Nanobody edits against a DUF1893 domain-containing protein from Thermoplasmata

Target sequence: MFEGYRYMVVEEIIDELEQVKQYLDRHEVSIVAMKNGQIIGSENGKGLSSFLKLIDEHKGDLLDCIIGVRILGKAFGFLCRYVNAKAVYATKGTKKAISTLIVGGIQSQVSDIVEPVYVSTHDEICPYERLMDKINDPVEAYNMLCESFISAE

Starting nanobody, numbered sequentially along the chain: QVQLQESGGGLVQPGGSLRLSCAASGRISSNSLMSWFRQAPGKEREFVAVAFWSDGSPFYADSVQGRFTVSRDDAKNTVYLQMNSLKPEDTAVYYCAIIDEVRPFRFLFYWGQGTQVTVSS

Here is the predicted structure of the unmutated complex.
């Protein structure tokens, strides 16, 4: 039931997205998760492996969080859907990533919309953007990425 | 402020059809997307269909592809969901949503109240 959603939820989301943006502006982290106004986790490593580490460390605690990230590609979008994030802030993001979030019912704010080539040339992100073109299921995306990244820890 | 009202839900036997409507009131930008989501008891909300993406085509969840059709009547600010070949697994509350761009590069959801669809023999 979404009855409470009608009141001030949109303005609350905007405030939370701005808080996450300010955190990213002030700290040297690549990804951050915020829940109930509090930072519950962050990572300063590269790209997708940082998000997978965050998921492993927090498991179900990421439900309904606000995710902040520097570069939002389609793979990041699937991971946000996998954890059932409430909203996503990104410094840079692609239209395909934003569409992936929309399909997941996830609200977003993106400071700069960039062409896919920008995301494709980022070392850790590039190989997985093409693989995601054939995927529509966030669980499938998560499992594929885990096989590629987390097993190398 | 946008307000959404869904209608057309009900009880139907497996194999049957229903047509849901969602009427929007208030200011709606020309770039708004209108979509359908659903939530079964004890499950998370899931995407069903979106009438238009910015690149023009309707998009459907795999579970409803070929059975459901989304359409939009811009003159009436109304979106429809034609549901055919209904299965018990389609039982859920169906929600209409508008995704509105508020200032460049925010994508915000406005949700309706929902309408119950029950598929049972």

All structures and binding effects here are computed, and would need confirming by experiment.

1. Changing arginine 106 to proline and phenylalanine 107 to glutamate, both in the binder's CDR3, is predicted to be very harmful. In the baseline, Arg106 lies against target Ile14, hydrogen-bonds to Gln109 and forms a salt bridge with Glu18. Phe107 covers target Ile98 and pairs its backbone with Ser108. The mutant has no reliable placement. Proline may distort the paired backbone, and glutamate suits a greasy patch poorly, but their effects cannot be separated.

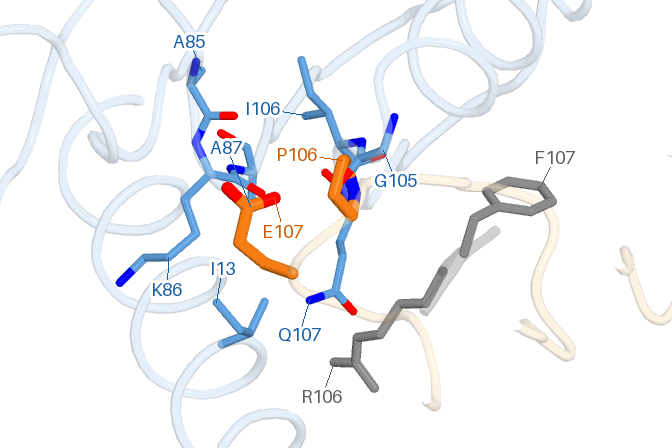
Arginine 106 to proline and phenylalanine 107 to glutamate, overlaid on the earlier pose near target Ile13, Lys86 and Gln107, with old side chains gray, new ones orange and target residues blue. Here and below, any dashes link polar atoms that lie close in one sampled model; the description keeps to bonds found in a majority of the models.

2. Converting phenylalanines 59 (CDR2), 105 and 109 (CDR3) to tyrosine makes binding less likely, by the model. Tyr59 leans further onto target Val103 and hydrogen-bonds to Asn136, while Tyr105 adds packing on Val110. Tyr109 hydrogen-bonds to the backbone of target Ile102 but gives up the phenylalanine's packing on Ile102 and Ile106. The pose shifts, and binder Trp53 leaves target Ser99 and Ile102 for Lys95. The new hydrogen bonds apparently do not repay the lost packing.

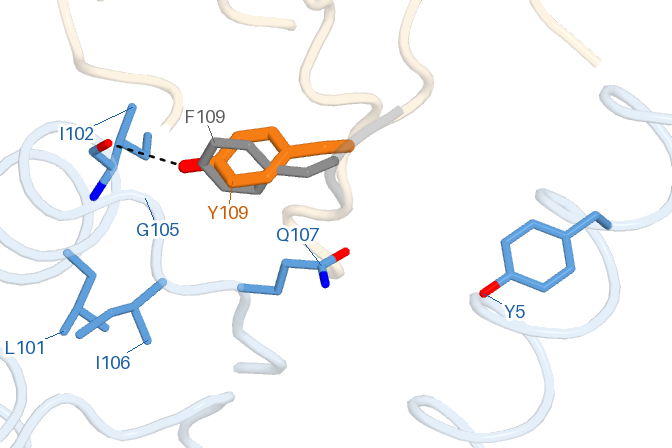
Phenylalanine 109 to tyrosine, with target Ile102, Gly105, Ile106 and Gln107.

3. With phenylalanine 105, phenylalanine 109 and tyrosine 110 all changed to tryptophan, computed binding goes down sharply. Trp105 keeps its hold, but Trp109 loses target Ile106 and the backbone hydrogen bond to Gln107, and Trp110 only grazes Val10, where tyrosine packed. Binder Trp53 again leaves target Ser99 and Ile102, though binder Val50 and Phe107 gain some contact. The larger rings probably keep CDR3 from seating properly.

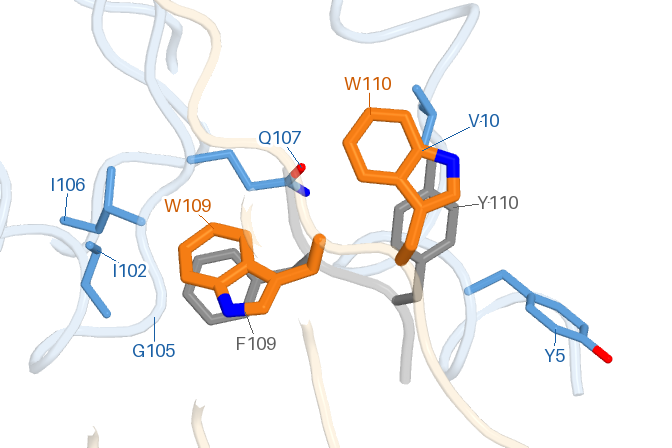
Phenylalanine 109 and tyrosine 110 to tryptophan, with target Val10, Ile102, Ile106 and Gln107.

4. Phenylalanine 105 to glutamine is predicted to be harmless, with no gain to displace the baseline. Glutamine keeps both the backbone hydrogen bond to target Val110 and the packing on Ile113, although binder Trp53 slips off target Ser99. An aromatic ring therefore seems optional at 105.

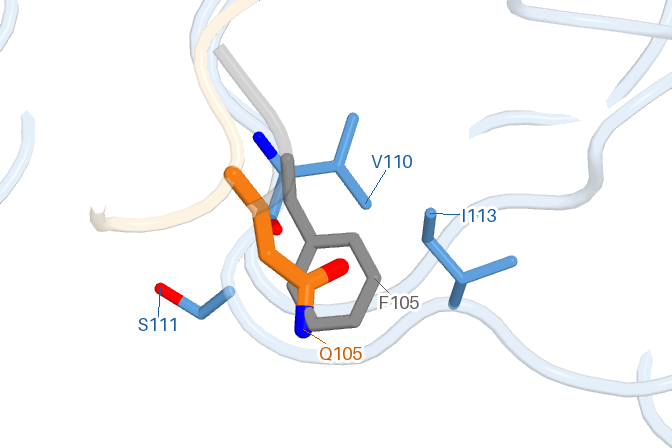
Phenylalanine 105 to glutamine, with target Val110, Ser111 and Ile113.

5. Phenylalanine 107 to tyrosine outperforms the baseline in silico and is carried forward. Either ring rests on Ile98 in a target helix while the backbone pairs with Ser108 in a strand, so the contacts do not explain the gain. One possibility is that the hydroxyl gives a partly exposed ring a more water-friendly edge.

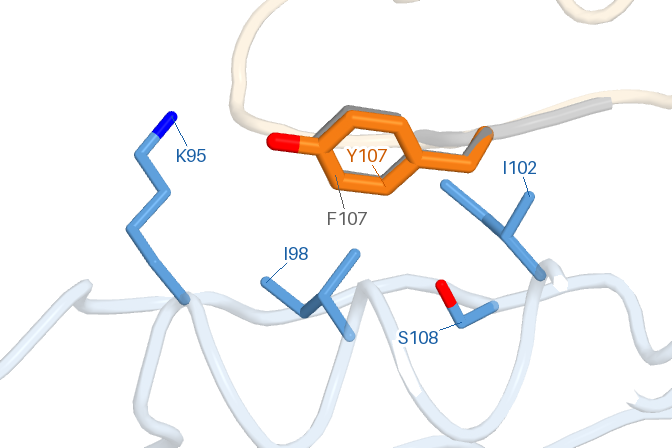
Phenylalanine 107 to tyrosine, with target Lys95, Ile98, Ile102 and Ser108.

6. Tryptophan 53 to glutamate, in CDR2, scores below the Tyr107 baseline in the prediction. The indole spreads across Ser99, Ile102 and Val103 on the target helix, whereas glutamate makes no lasting contact. A small, charged side chain is presumably a poor substitute for a broad ring on this mostly nonpolar face.

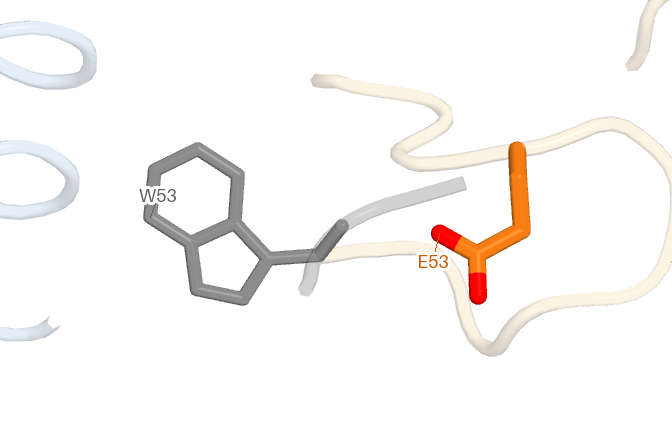
Tryptophan 53 to glutamate, with the old binder overlaid on the new pose and no target residue near enough to draw.

7. Serine 29 to phenylalanine in CDR1, with aspartate 55 to glycine and proline 58 to threonine in CDR2, underperforms badly in silico. None of these positions holds the target before or after, yet binder Ile99 loses its packing on target Ile102. The damage is likely indirect, perhaps through loop shape, and cannot be assigned to one edit.

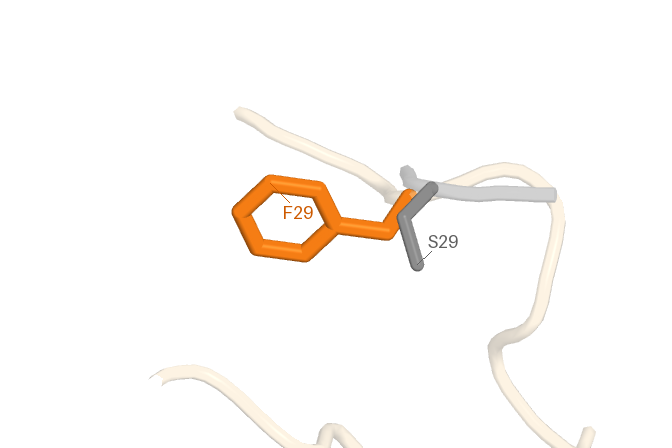
Serine 29 to phenylalanine, with no target residue within drawing range.

8. Serine 32 to asparagine plus leucine 33 to serine, in CDR1, is predicted to be helpful, and both edits join the baseline. Position 32 stays clear of the target, and 33 only brushes target Ile102 with either side chain. The difference appears in CDR2, where binder Phe52 now packs on target Ser99 and Ile102. Removing leucine's bulk may make room for that ring, although neither edit is tested alone.

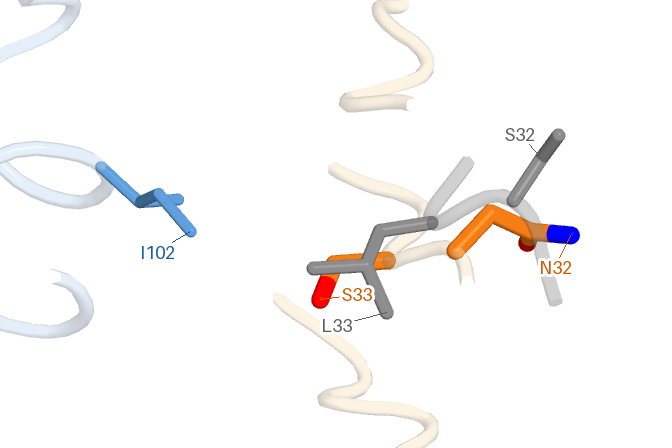
Leucine 33 to serine and serine 32 to asparagine, with target Ile102.

9. Arginine 103 to glutamate leaves computed binding about level, so the baseline stands. Neither side chain at this CDR3 position has a persistent target contact, which is probably why even a charge reversal is tolerated.

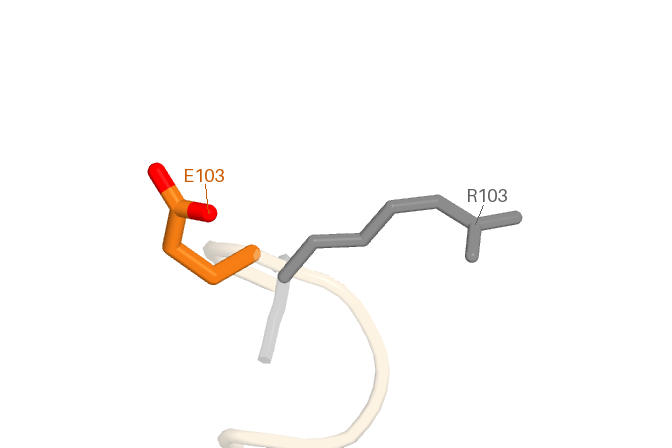
Arginine 103 to glutamate, with no target residue close enough to show.

10. Serine 54 to arginine, in CDR2, is much less likely to bind, by the model. Serine sits just within reach of target Lys95, while arginine finds no stable partner. The pose moves, binder Phe52 loses target Ser99, and binder Arg106 loses both its packing on target Ile14 and its salt bridge with Glu18. A long, positive side chain near a lysine could disturb the fit through bulk, repulsion or both.

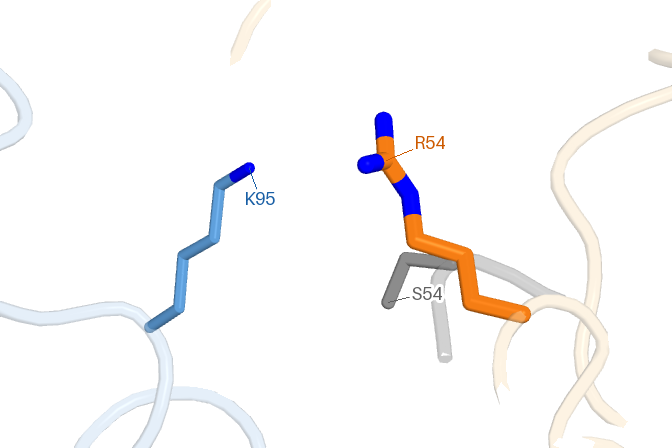
Serine 54 to arginine, with target Lys95.

11. Serine 54 to proline with glutamate 101 to glutamine is predicted to be harmless, and neither edit is kept from this mutant. Pro54 drops the faint contact with target Lys95, and Gln101 in CDR3 gives up the glutamate's salt bridge to that same lysine. Binder Leu108 picks up packing on target Val10. The salt bridge looks dispensable, unless the other changes mask its loss.

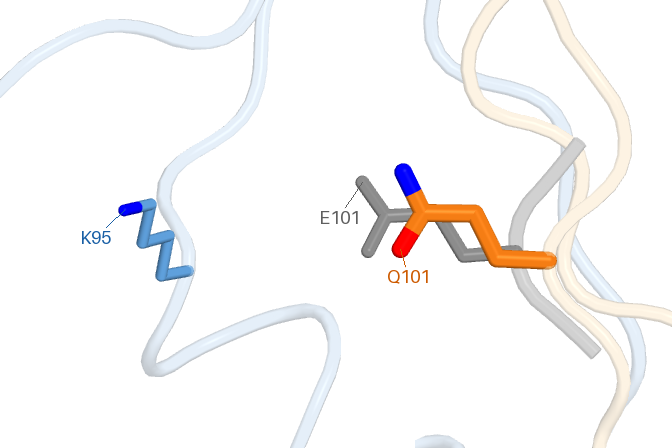
Glutamate 101 to glutamine, with target Lys95.

12. With serine 54 to proline, aspartate 55 to glycine and arginine 106 to methionine, computed binding goes up, and this mutant becomes the baseline. Pro54 and Gly55 make no sustained target contact. Met106 still packs on target Ile14 and Gln109, without arginine's salt bridge to Glu18 or hydrogen bond to Gln109. This suggests that the long aliphatic stretch is the useful part at 106. Proline and glycine might also favor a turn in CDR2, so the credit belongs to the three edits together.

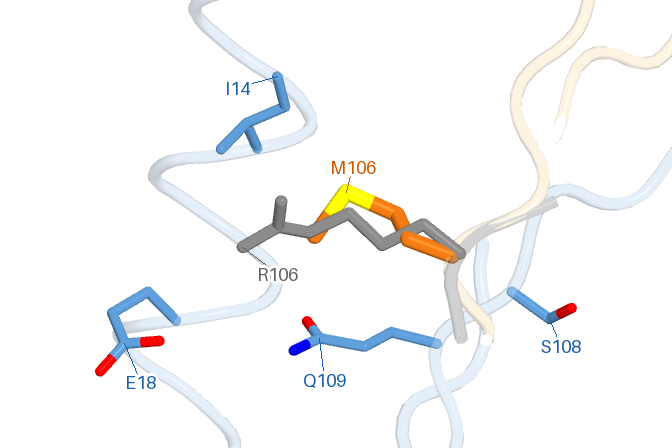
Arginine 106 to methionine, with target Ile14, Glu18, Ser108 and Gln109.

13. Arginine 103 to serine makes no real difference in silico and is not adopted. Arginine now skims target Ile14, and serine loses that touch, while binder Trp53 gains packing on target Ile98. As with glutamate, the result suggests that this side chain contributes little.

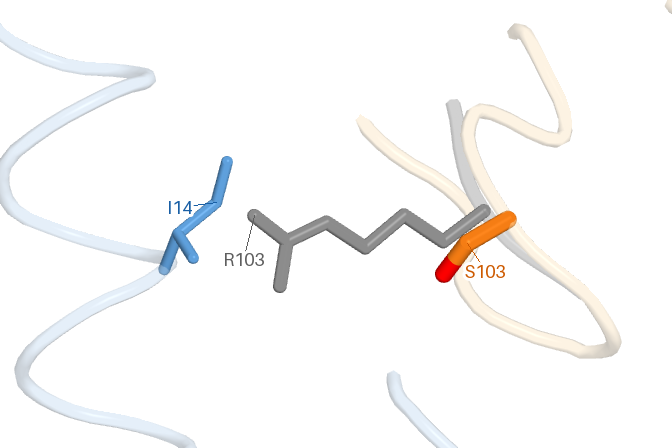
Arginine 103 to serine, with target Ile14.

14. Combining serine 33 to alanine, methionine 106 to valine and leucine 108 to tyrosine is predicted to be strongly harmful. Ala33 loses the slight contact with target Ile102. The shorter Val106 keeps target Gln109 but no longer reaches Ile14, and Tyr108 keeps Gln107 while trading Ile14 for Val10. Both CDR3 edits thus uncover target Ile14, a plausible cause of the drop, though no single edit is isolated.

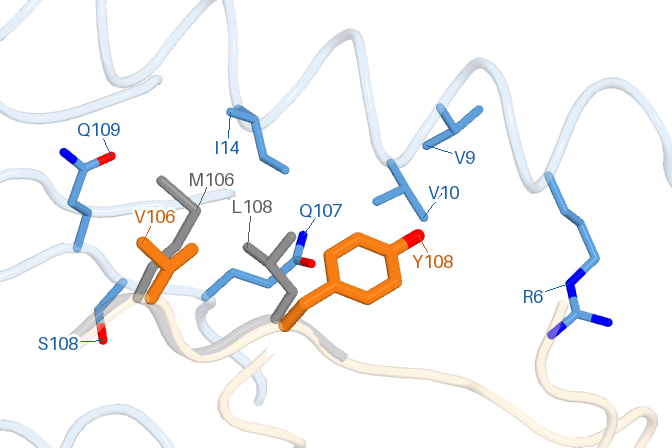
Leucine 108 to tyrosine and methionine 106 to valine, with target Val10, Ile14, Gln107 and Gln109.

15. Phenylalanine 52 to proline, phenylalanine 59 to glutamine and phenylalanine 105 to glutamine together score far below the baseline in the prediction. Pro52 loses target Ser99 and Ile102, Gln59 retains only a trace of the packing on Val103, and binder Trp53 comes off target Ile102. A new hydrogen bond from framework Glu44 to target Asn84 does not compensate. Gln105 keeps its contacts and was tolerated alone in mutant 4, so the loss of the CDR2 rings is the likelier cause.

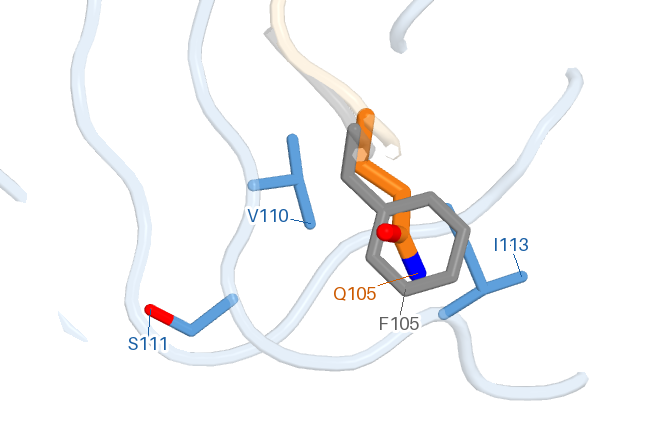
Phenylalanine 105 to glutamine, with target Val110, Ser111 and Ile113.

16. Phenylalanine 105 to aspartate underperforms in silico, leaving the baseline in place. The backbone hydrogen bond to target Val110 survives, but the packing on Val110 and Ile113 disappears. Glutamine could still lie against these residues, whereas aspartate seems too short, and its charge is ill suited to nonpolar neighbors.

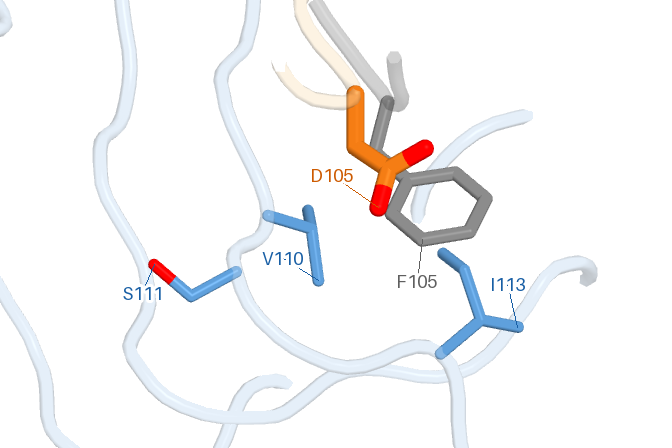
Phenylalanine 105 to aspartate, with target Val110, Ser111 and Ile113.

The best design overall is mutant 12, which carries Asn32, Ser33, Pro54, Gly55, Met106 and Tyr107. It has a confidently modelled interface and is predicted to bind far better than the starting nanobody.

Final sequence: QVQLQESGGGLVQPGGSLRLSCAASGRISSNNSMSWFRQAPGKEREFVAVAFWPGGSPFYADSVQGRFTVSRDDAKNTVYLQMNSLKPEDTAVYYCAIIDEVRPFMYLFYWGQGTQVTVSS

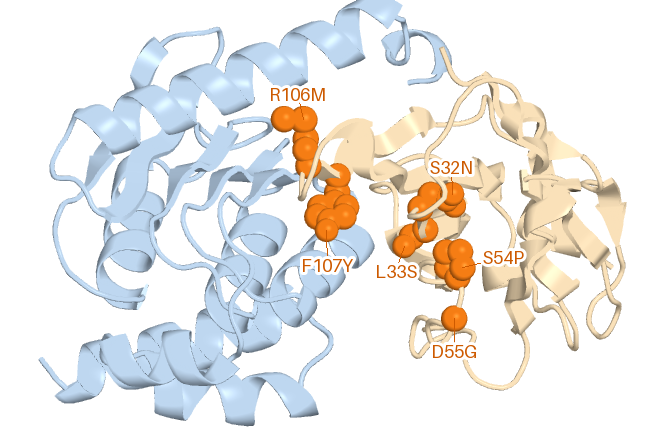
The final complex, with the target pale blue, the binder pale orange and side chains that differ from the start as orange spheres.

For this target, the predictions favor a CDR3 that runs along the strand from Gln107 to Val110, with backbone hydrogen bonds from binder positions 105, 107 and 109. Position 105 needs enough reach to cover target Ile113, which phenylalanine and glutamine both provide. Methionine at 106 and leucine at 108 cover target Ile14, and tyrosine is preferred over phenylalanine at 107, against target Ile98. The best design keeps Phe109 against target Ile102 and Ile106, and Tyr110 on target Val10.

The other main surface is the target helix bearing Ser99, Ile102 and Val103. Here the predictions favor aromatic cover from binder Phe52, Trp53 and Phe59, supported by Ile99 and framework Phe37 and Phe47. Binder position 103 is permissive, and the salt bridges to target Glu18 and Lys95 appear less important than nonpolar fit.

The single edits to avoid, by the model, are glutamate at binder position 53, arginine at 54 and aspartate at 105. Combined edits also argue, less directly, against proline at 106 with glutamate at 107, larger rings at 109 and 110, stripping CDR2 of its aromatics, and leaving target Ile14 uncovered.